# Side-chain substitutions in a minibinder against a bacterial anti-sigma factor antagonist

The starting design is a 67-residue helical minibinder that lays its second and third helices against a largely helical surface of a bacterial anti-sigma factor antagonist. All structures and binding changes described here are predictions of a computational model rather than experimental observations.

Target sequence: MEHETREVGPVSVVSLRGEVDLEHSPVARDVLLRCVRAGRHLAVDLSGVSYIDSSGIASLVEAFQESRKRGTRFSLAAVSPTAMRVFELARLDRVFTIHDRLEDALADGA

Starting binder sequence: MSEFVEEIFKALKKNFKSKEEIKEEFEMLALKMIQKILESEDNEEIVEKLRNIFYEFHRKFRKYLKQ

Predicted starting complex, target first:
């Protein structure tokens, strides 16, 4: 799994690439939490994510809950249809703000 | 806490025959634990306990996959 962080105004954009699974989710968790703990709004670009499991989902949930505690914005972008089914099984499709495209998340302020 | 997670994992191994079947049931249980974490968000003590159980559950499963 590869990751990249860039700053777009008050928003941190974290792009994840590959599989966000049991092996790689600790790295994803740490990257996301660093942004949220810095008080940044966070948009997670999932366009490069081919597979995600419960450990990857838990990393997203932890960052989301931290963001809510801090009053910052948290959204996901470009979730594949396959990954969306996992979100739906966990009933997270109504919990997360999910944009079809990253630019939509950025236009909304994360 | 370790004993509770150990009993759940033993039940999974006893009731299912393949690592693939156990992995699938593990994932369904893990997603249910995530739902409970979200449902308990207003109680930080409960969230911390559930998150600890979740990560212990994953640590045991990771060890099982390496055998």
């Amino acid at each position: 799994m590869e990751h990249e962080t860039r700053e777009v105004g008050p928003v941190s954009v974290v792009s994840l690439r590959g599989e966000v699974d049991l092996e790689h989710s600790p790295v994803a968790r740490d990257v996301l939490l660093r942004c949220v703990r810095a008080g940044r709004h966070l948009a997670v670009d999932l366009s490069g994510v081919s597979y995600i499991d419960s450990s990857g989902i838990a990393s997203l949930v932890e960052a989301f809950q931290e963001s809510r505690k801090r009053g910052t914005r948290f959204s996901l972008a470009a979730v594949s249809p396959t990954a969306m089914r996992v979100f739906e099984l966990a009933r997270l499709d109504r919990v997360f703000t999910i944009h079809d495209r990253l630019e939509d998340a950025l236009a909304d302020g994360a | 806490m370790s004993e509770f997670v150990e009993e759940i994992f033993k039940a999974l191994k006893k009731n299912f025959k393949s690592k693939e079947e156990i992995k699938e049931e593990f994932e369904m249980l893990a997603l249910k634990m995530i739902q409970k974490i979200l449902e308990s968000e207003d109680n930080e003590e409960i969230v911390e306990k559930l998150r600890n159980i979740f990560y212990e559950f994953h640590r045991k499963f990771r060890k099982y996959l390496k055998q």

On binder helix 2, Leu31, Ile34 and Leu38 cover a mostly nonpolar patch that includes target Ile57, Val61, Ala90 and Leu92, while binder Glu27 hydrogen-bonds to target Ser54. On helix 3, binder Glu44 and Arg51 form salt bridges with target Lys69 and Glu62, respectively. Further along, binder Phe54 rests on target Ala58, and binder His58 and Arg62 reach target Leu22.

Each round alters the baseline, meaning the best binder so far. Substituted positions always belong to the binder.

## Helix 3 opposite target Ser54 to Glu62

Round 1 changes Phe54 to Val in helix 3, which is predicted to strengthen binding. Where the phenylalanine lies against target Ala58, the valine meets target Ser54 and Ser55, and the binder shifts its position. Binder Leu31 gains contact with target Ile57 and Val86, and binder Ile34 with target Leu92, although a few other contacts are lost. The smaller side chain may let helix 2 settle more fully onto the nonpolar patch. Val54 is carried forward.

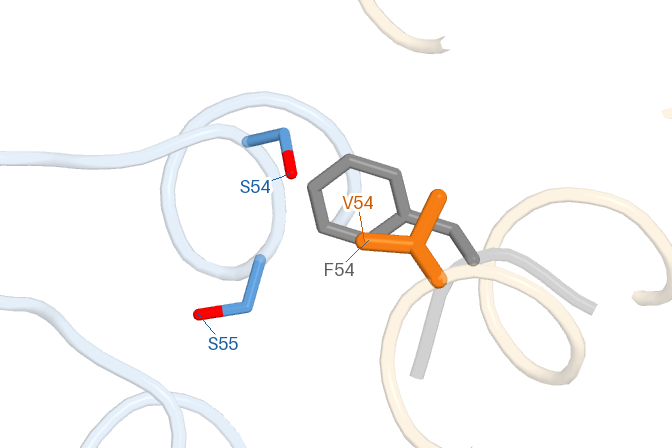
Phe54 to Val beside target Ser54 and Ser55, with the old binder overlaid on the new pose, the old side chain in gray, the new one in orange and target residues in blue. Throughout, dashed lines are the polar contacts of just the one model drawn; the text goes by what most predictions agree on, which may be fewer bonds.

Round 2 combines Val54 to Tyr with Arg59 to Trp, and the pair is strongly disfavored by the calculation. The tyrosine hydrogen-bonds to the backbone of target Ser54 and touches target Ala58, while the tryptophan gives up the arginine's contact with target Leu22. Helix 2 loses its recently gained contacts with target Val86 and Leu92. A ring at position 54 may partly reverse the earlier shift, but the two substitutions cannot be judged separately. Neither is kept.

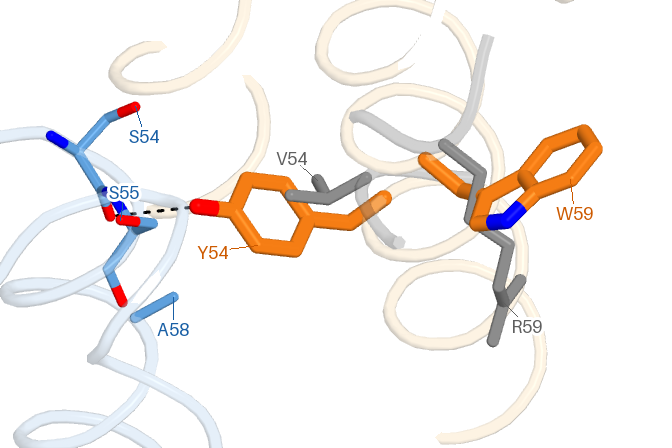
Val54 to Tyr and Arg59 to Trp, with target Ser54, Ser55 and Ala58 and the old binder overlaid on the new pose.

In round 3, Arg51 to Glu is predicted to diminish binding sharply. The arginine, on helix 3, pairs with target Glu62 while lying close to the like charge of target Arg29. Glutamate inverts this arrangement, bridging to Arg29 and facing Glu62, and adds a hydrogen bond to target Ser59. Binder Tyr55 also loses its hold on target Ser25. The two salt bridges appear not to be interchangeable, perhaps because the exchange disturbs the neighboring tyrosine. Arg51 stays.

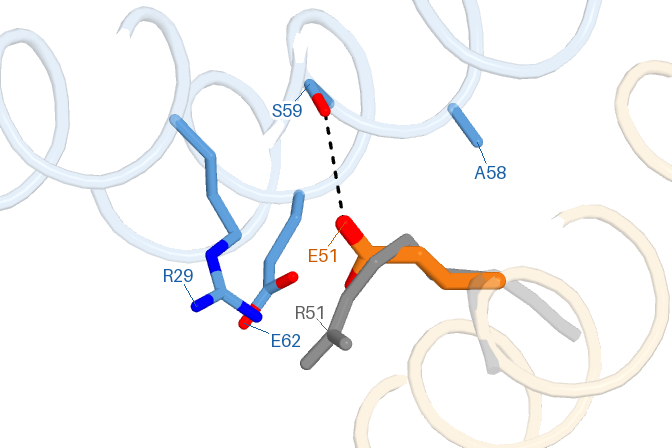
Arg51 to Glu among target Arg29, Ala58, Ser59 and Glu62.

## Helix 2, the adjoining loop and the interface margins

Round 4 introduces Leu38 to Val and Arg62 to Lys, which together are predicted to boost binding. On helix 2, the valine retains the leucine's contacts with target Val61 and Val95 and exchanges target Phe64 for Leu92. On helix 3, the arginine only grazes target Leu22 and Glu23, and the lysine has no consistent partner. A better fit of valine to the nonpolar patch is plausible, though neither substitution is tested alone. Both enter the baseline.

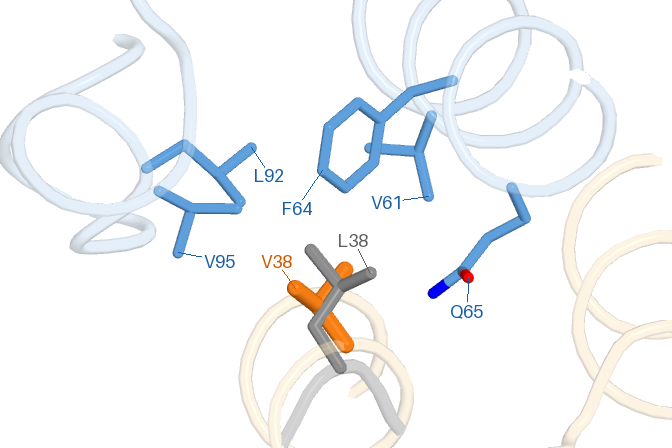
Leu38 to Val with target Val61, Phe64, Gln65, Leu92 and Val95.

Round 5 changes both Glu41 and Glu44 to Trp, a combination computed to be unfavorable. Position 41, in the binder's loop, goes from no stable contact to lying across target Val61, Phe64, Gln65 and Arg68. Binder Trp44 touches target Gln65 and Lys69 but cannot keep the salt bridge to the latter, and binder Ile34 loses target Val61. These losses may outweigh the added aromatic surface. Both glutamates remain.

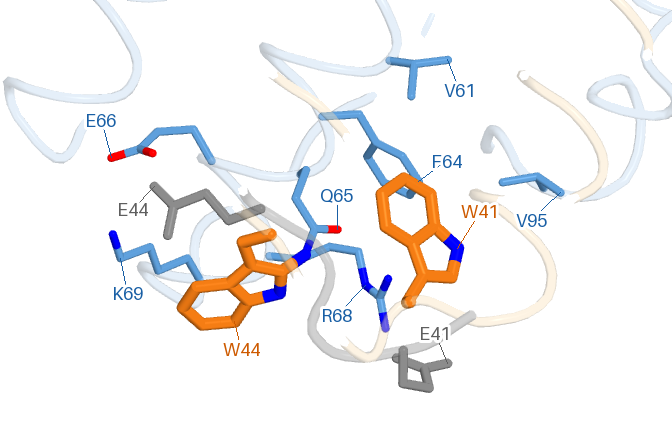
Glu41 to Trp and Glu44 to Trp near target residues including Val61, Phe64, Gln65, Arg68 and Lys69.

In round 6, Phe57 to Leu leaves predicted binding essentially unchanged. Neither side chain at this helix 3 position engages the target consistently. Elsewhere, binder Gln35 gains hydrogen bonds to the backbone of target Leu89 and Ala90, while binder Met28 loses contact with Leu89. Such indirect changes seem to balance out, and the baseline keeps Phe57.

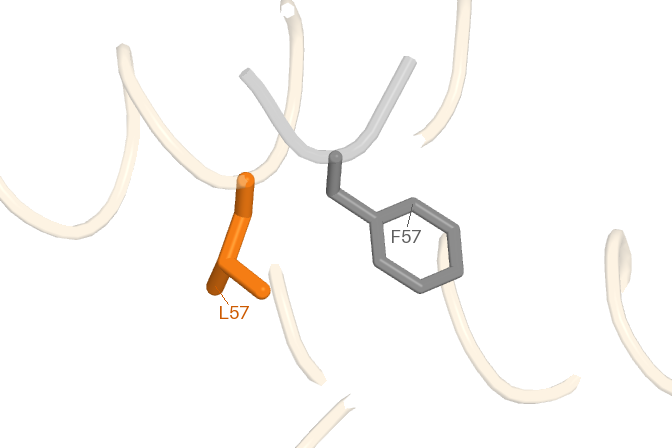
Phe57 to Leu, with no target residue near enough to be drawn.

Round 7 takes Ala30 to Gln in helix 2 and is predicted to weaken binding greatly. The alanine only brushes target Ser54, whereas the glutamine presses against it. Some contacts appear elsewhere, but binder Leu31 loses target Ile57 and Val86. A likely reading is that the longer side chain lacks room and displaces the adjacent leucine from part of its nonpolar site. Ala30 is retained.

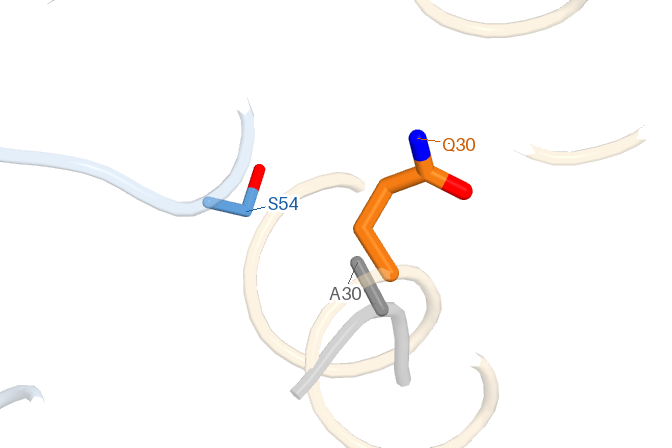
Ala30 to Gln next to target Ser54.

Round 8 pairs Leu31 to Phe with Val54 to Leu, and the result is computed to be about neutral. The phenylalanine preserves contacts with target Ser54, Ile57, Val86 and Ala90, missing only Leu89. Binder Leu54 leaves target Ser54 and Ser55 for a faint contact with target Ala58. Both sites seem to accept these larger hydrophobic residues, at least in combination. The baseline is unchanged.

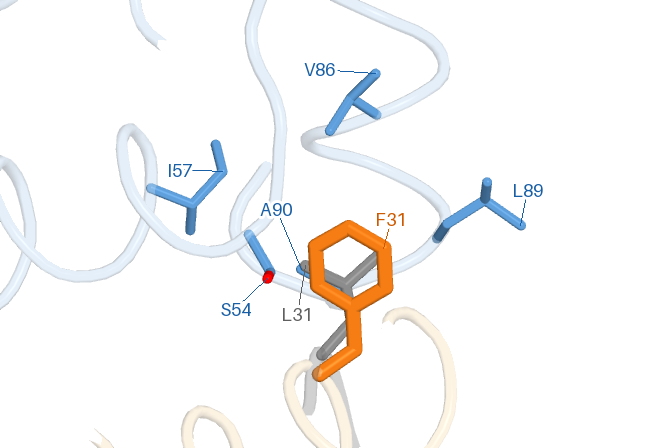
Leu31 to Phe against target Ser54, Ile57, Val86, Leu89 and Ala90.

## The polar contacts of helix 3

Round 9, Glu44 to Asp together with Arg59 to Asn, is disfavored by the calculation. Like the glutamate, the aspartate bridges to target Lys69 and sits near target Glu66. The asparagine scarcely reaches target Leu22, on which the arginine rests. Shortening either side chain could be responsible, and the contacts change too little to say which. Neither substitution is adopted.

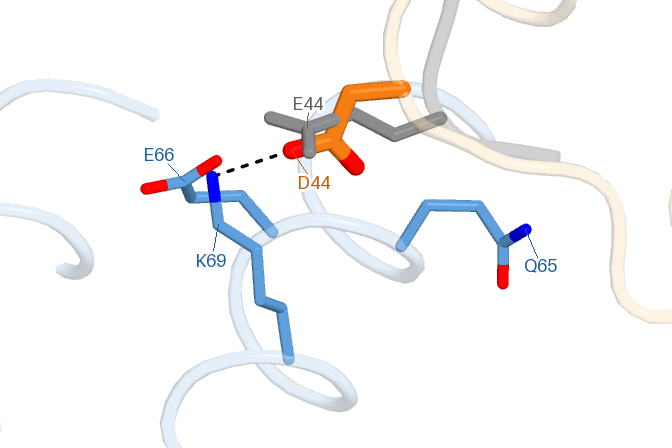
Glu44 to Asp with target Gln65, Glu66 and Lys69.

Round 10 makes the substitutions Glu48 to Asp and Tyr55 to Phe, which are predicted to diminish binding substantially. Either acid at position 48 lies near the like charge of target Glu62. The phenylalanine still touches target Leu22, Pro26 and Ser55, but without a hydroxyl it loses the hydrogen bonds to target Ser59 and the backbone of target Ser25. That loss is the likelier cause, although this round does not isolate it. The pair is discarded.

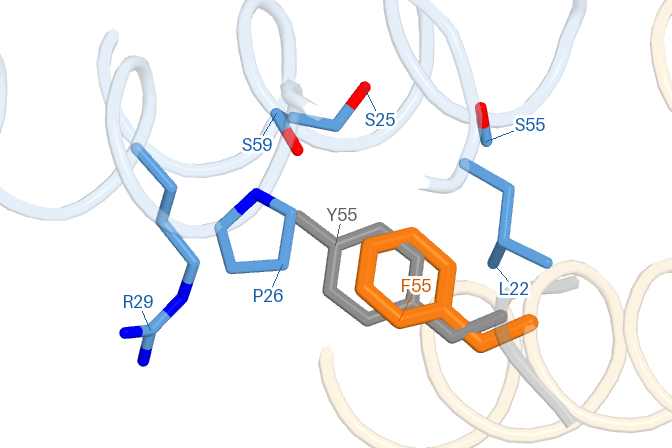
Tyr55 to Phe among target Leu22, Ser25, Pro26, Arg29, Ser55 and Ser59.

In round 11, His58 to Gln is computed to be highly unfavorable. Glutamine keeps the contact with target Leu22 and the hydrogen bond to target Ser54, but lacks the histidine's contact with target Asp53. Binder Tyr55 also loses its bond to the backbone of target Ser25. The compact imidazole ring may supply a shape that a flexible amide cannot match, even with the same hydrogen-bond partner. His58 stays.

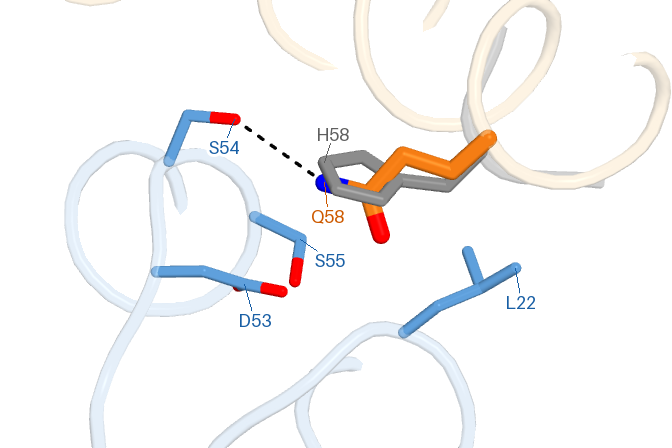
His58 to Gln beside target Leu22, Asp53, Ser54 and Ser55.

Round 12 joins Arg51 to Glu with His58 to Trp and is predicted to weaken binding markedly. The glutamate again bridges to target Arg29 while facing target Glu62. The tryptophan holds target Leu22 and Ser54 but not Asp53, and the bond from binder Tyr55 to target Ser25 is again absent. Tryptophan does not rescue the charge reversal, though its own effect is unresolved because Glu51 alone is already strongly disfavored. The baseline stands.

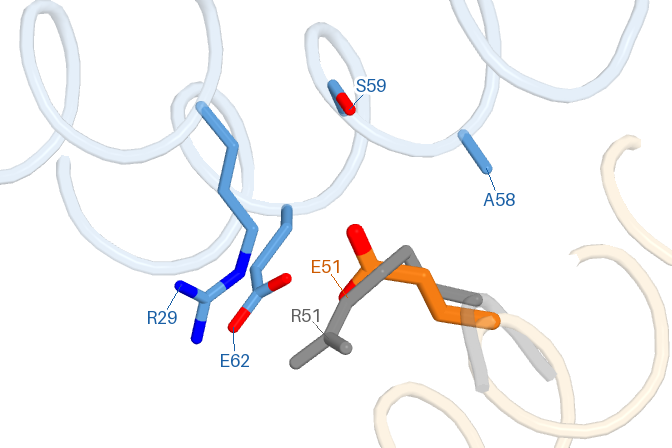
Arg51 to Glu, one of two substitutions in this round, with target Arg29, Ala58, Ser59 and Glu62.

Round 13 tests Tyr55 to Phe alone, and it is heavily disfavored by the calculation. The ring keeps all its contacts with target Leu22, Ser25, Pro26 and Ser55, and none change elsewhere. Only the hydrogen bonds to the target's Ser25 backbone and Ser59 disappear. This isolates the hydroxyl, which probably satisfies polar groups that the ring partly shields from water, and its removal could account for round 10 as well. Tyr55 is retained.

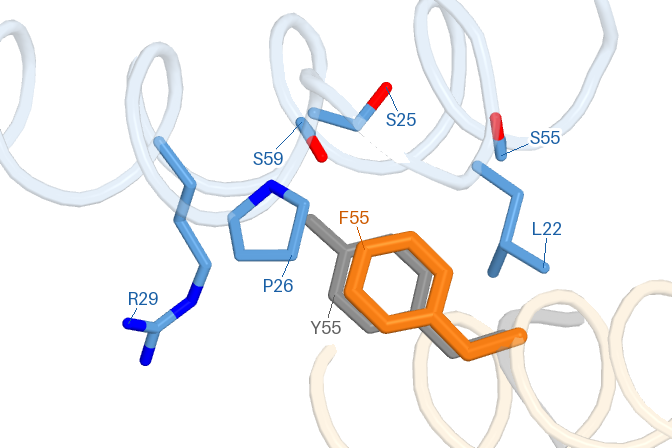
Tyr55 to Phe as a single substitution, with target Leu22, Ser25, Pro26, Arg29, Ser55 and Ser59.

## Positions across both contact helices

Round 14 changes Lys23 to Phe and Leu31 to His, with little net effect on predicted binding. Position 23 of helix 2 stays peripheral, skimming target Tyr51 and, as phenylalanine, target Asp53 too. The histidine keeps target Ser54, Leu89 and Ala90 but loses Ile57 and Val86. The contacts do not explain why this is tolerated, and the result suggests that losing those two partners is not the whole explanation for round 7. Neither change is carried forward.

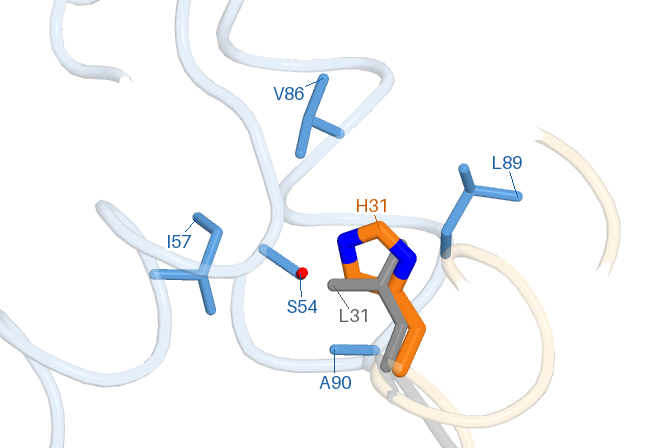
Leu31 to His against target Ser54, Ile57, Val86, Leu89 and Ala90.

In round 15, Glu44 to His and Arg51 to Tyr are together computed to be very unfavorable. The histidine hardly reaches target Lys69, and the tyrosine cannot form a salt bridge with target Glu62, so both ion pairs are lost. Binder Tyr51 lies on target Arg29, Ala58 and Ser59 and hydrogen-bonds to target Ser25, while binder Tyr55 loses its own bond to that serine. The missing charges and competition between the tyrosines may both contribute. The baseline is kept.

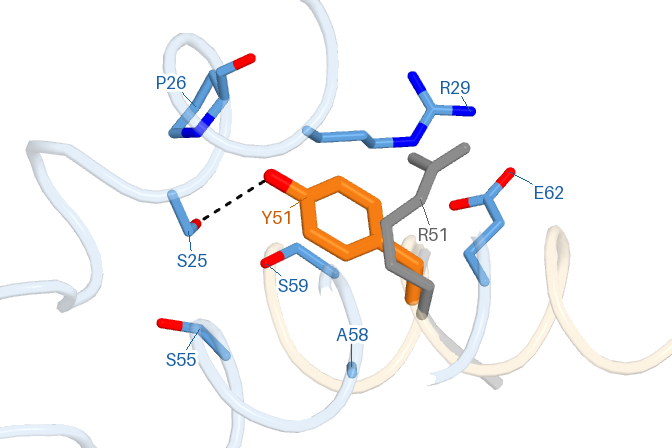
Arg51 to Tyr near target residues including Ser25, Arg29, Ala58, Ser59 and Glu62.

Round 16 changes Val54 to Ser, which is predicted to diminish binding severely. The valine sits against target Ser54 and Ser55, but the serine variant cannot be placed reliably on the target, so its contacts are unknown. A small polar side chain may offer too little nonpolar bulk to seat helix 3. Val54 remains.

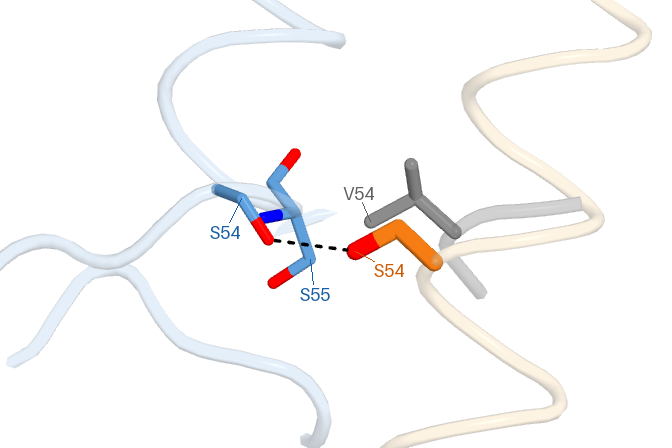
Binder Val54 to Ser beside the target's Ser54 and Ser55.

## The interface as a whole

The best design overall is the baseline established in round 4, carrying Phe54 to Val, Leu38 to Val and Arg62 to Lys. It is predicted to bind far more strongly than the starting design, and its interface is modelled with confidence.

Final binder sequence: MSEFVEEIFKALKKNFKSKEEIKEEFEMLALKMIQKIVESEDNEEIVEKLRNIVYEFHRKFKKYLKQ

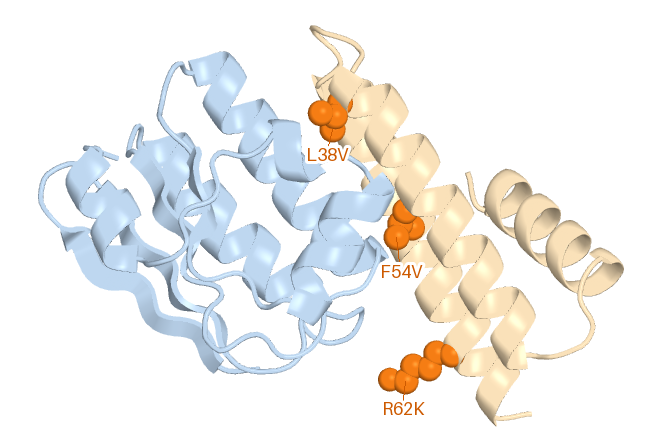
The final complex, with the target in pale blue, the binder in pale orange and side chains that differ from the start as orange spheres.

On helix 2, the predictions favor a nonpolar ridge of binder Leu31, Ile34 and Val38 over target Ile57, Val61, Val86, Ala90 and Leu92. Beside it, binder Glu27 hydrogen-bonds to target Ser54, and a small alanine is preferred to glutamine at position 30. Position 31 tolerates phenylalanine or histidine in the pairs tested.

On helix 3, the predictions favor Arg51 paired with target Glu62, Tyr55 with its hydroxyl bonded to target Ser25 and Ser59, and His58 fitted against target Leu22, Asp53 and Ser54. Binder position 54 appears to need a medium-sized aliphatic side chain such as valine. Paired substitutions give weaker support for keeping binder Glu44 opposite target Lys69 and binder Arg59 on target Leu22.

The calculations argue against an aromatic ring or serine at binder position 54, charge reversal at 51, removal of the hydroxyl at 55, glutamine at 30 or 58, and a pair of tryptophans at 41 and 44. On this surface, they favor closely fitted side chains and specific polar partners over added bulk.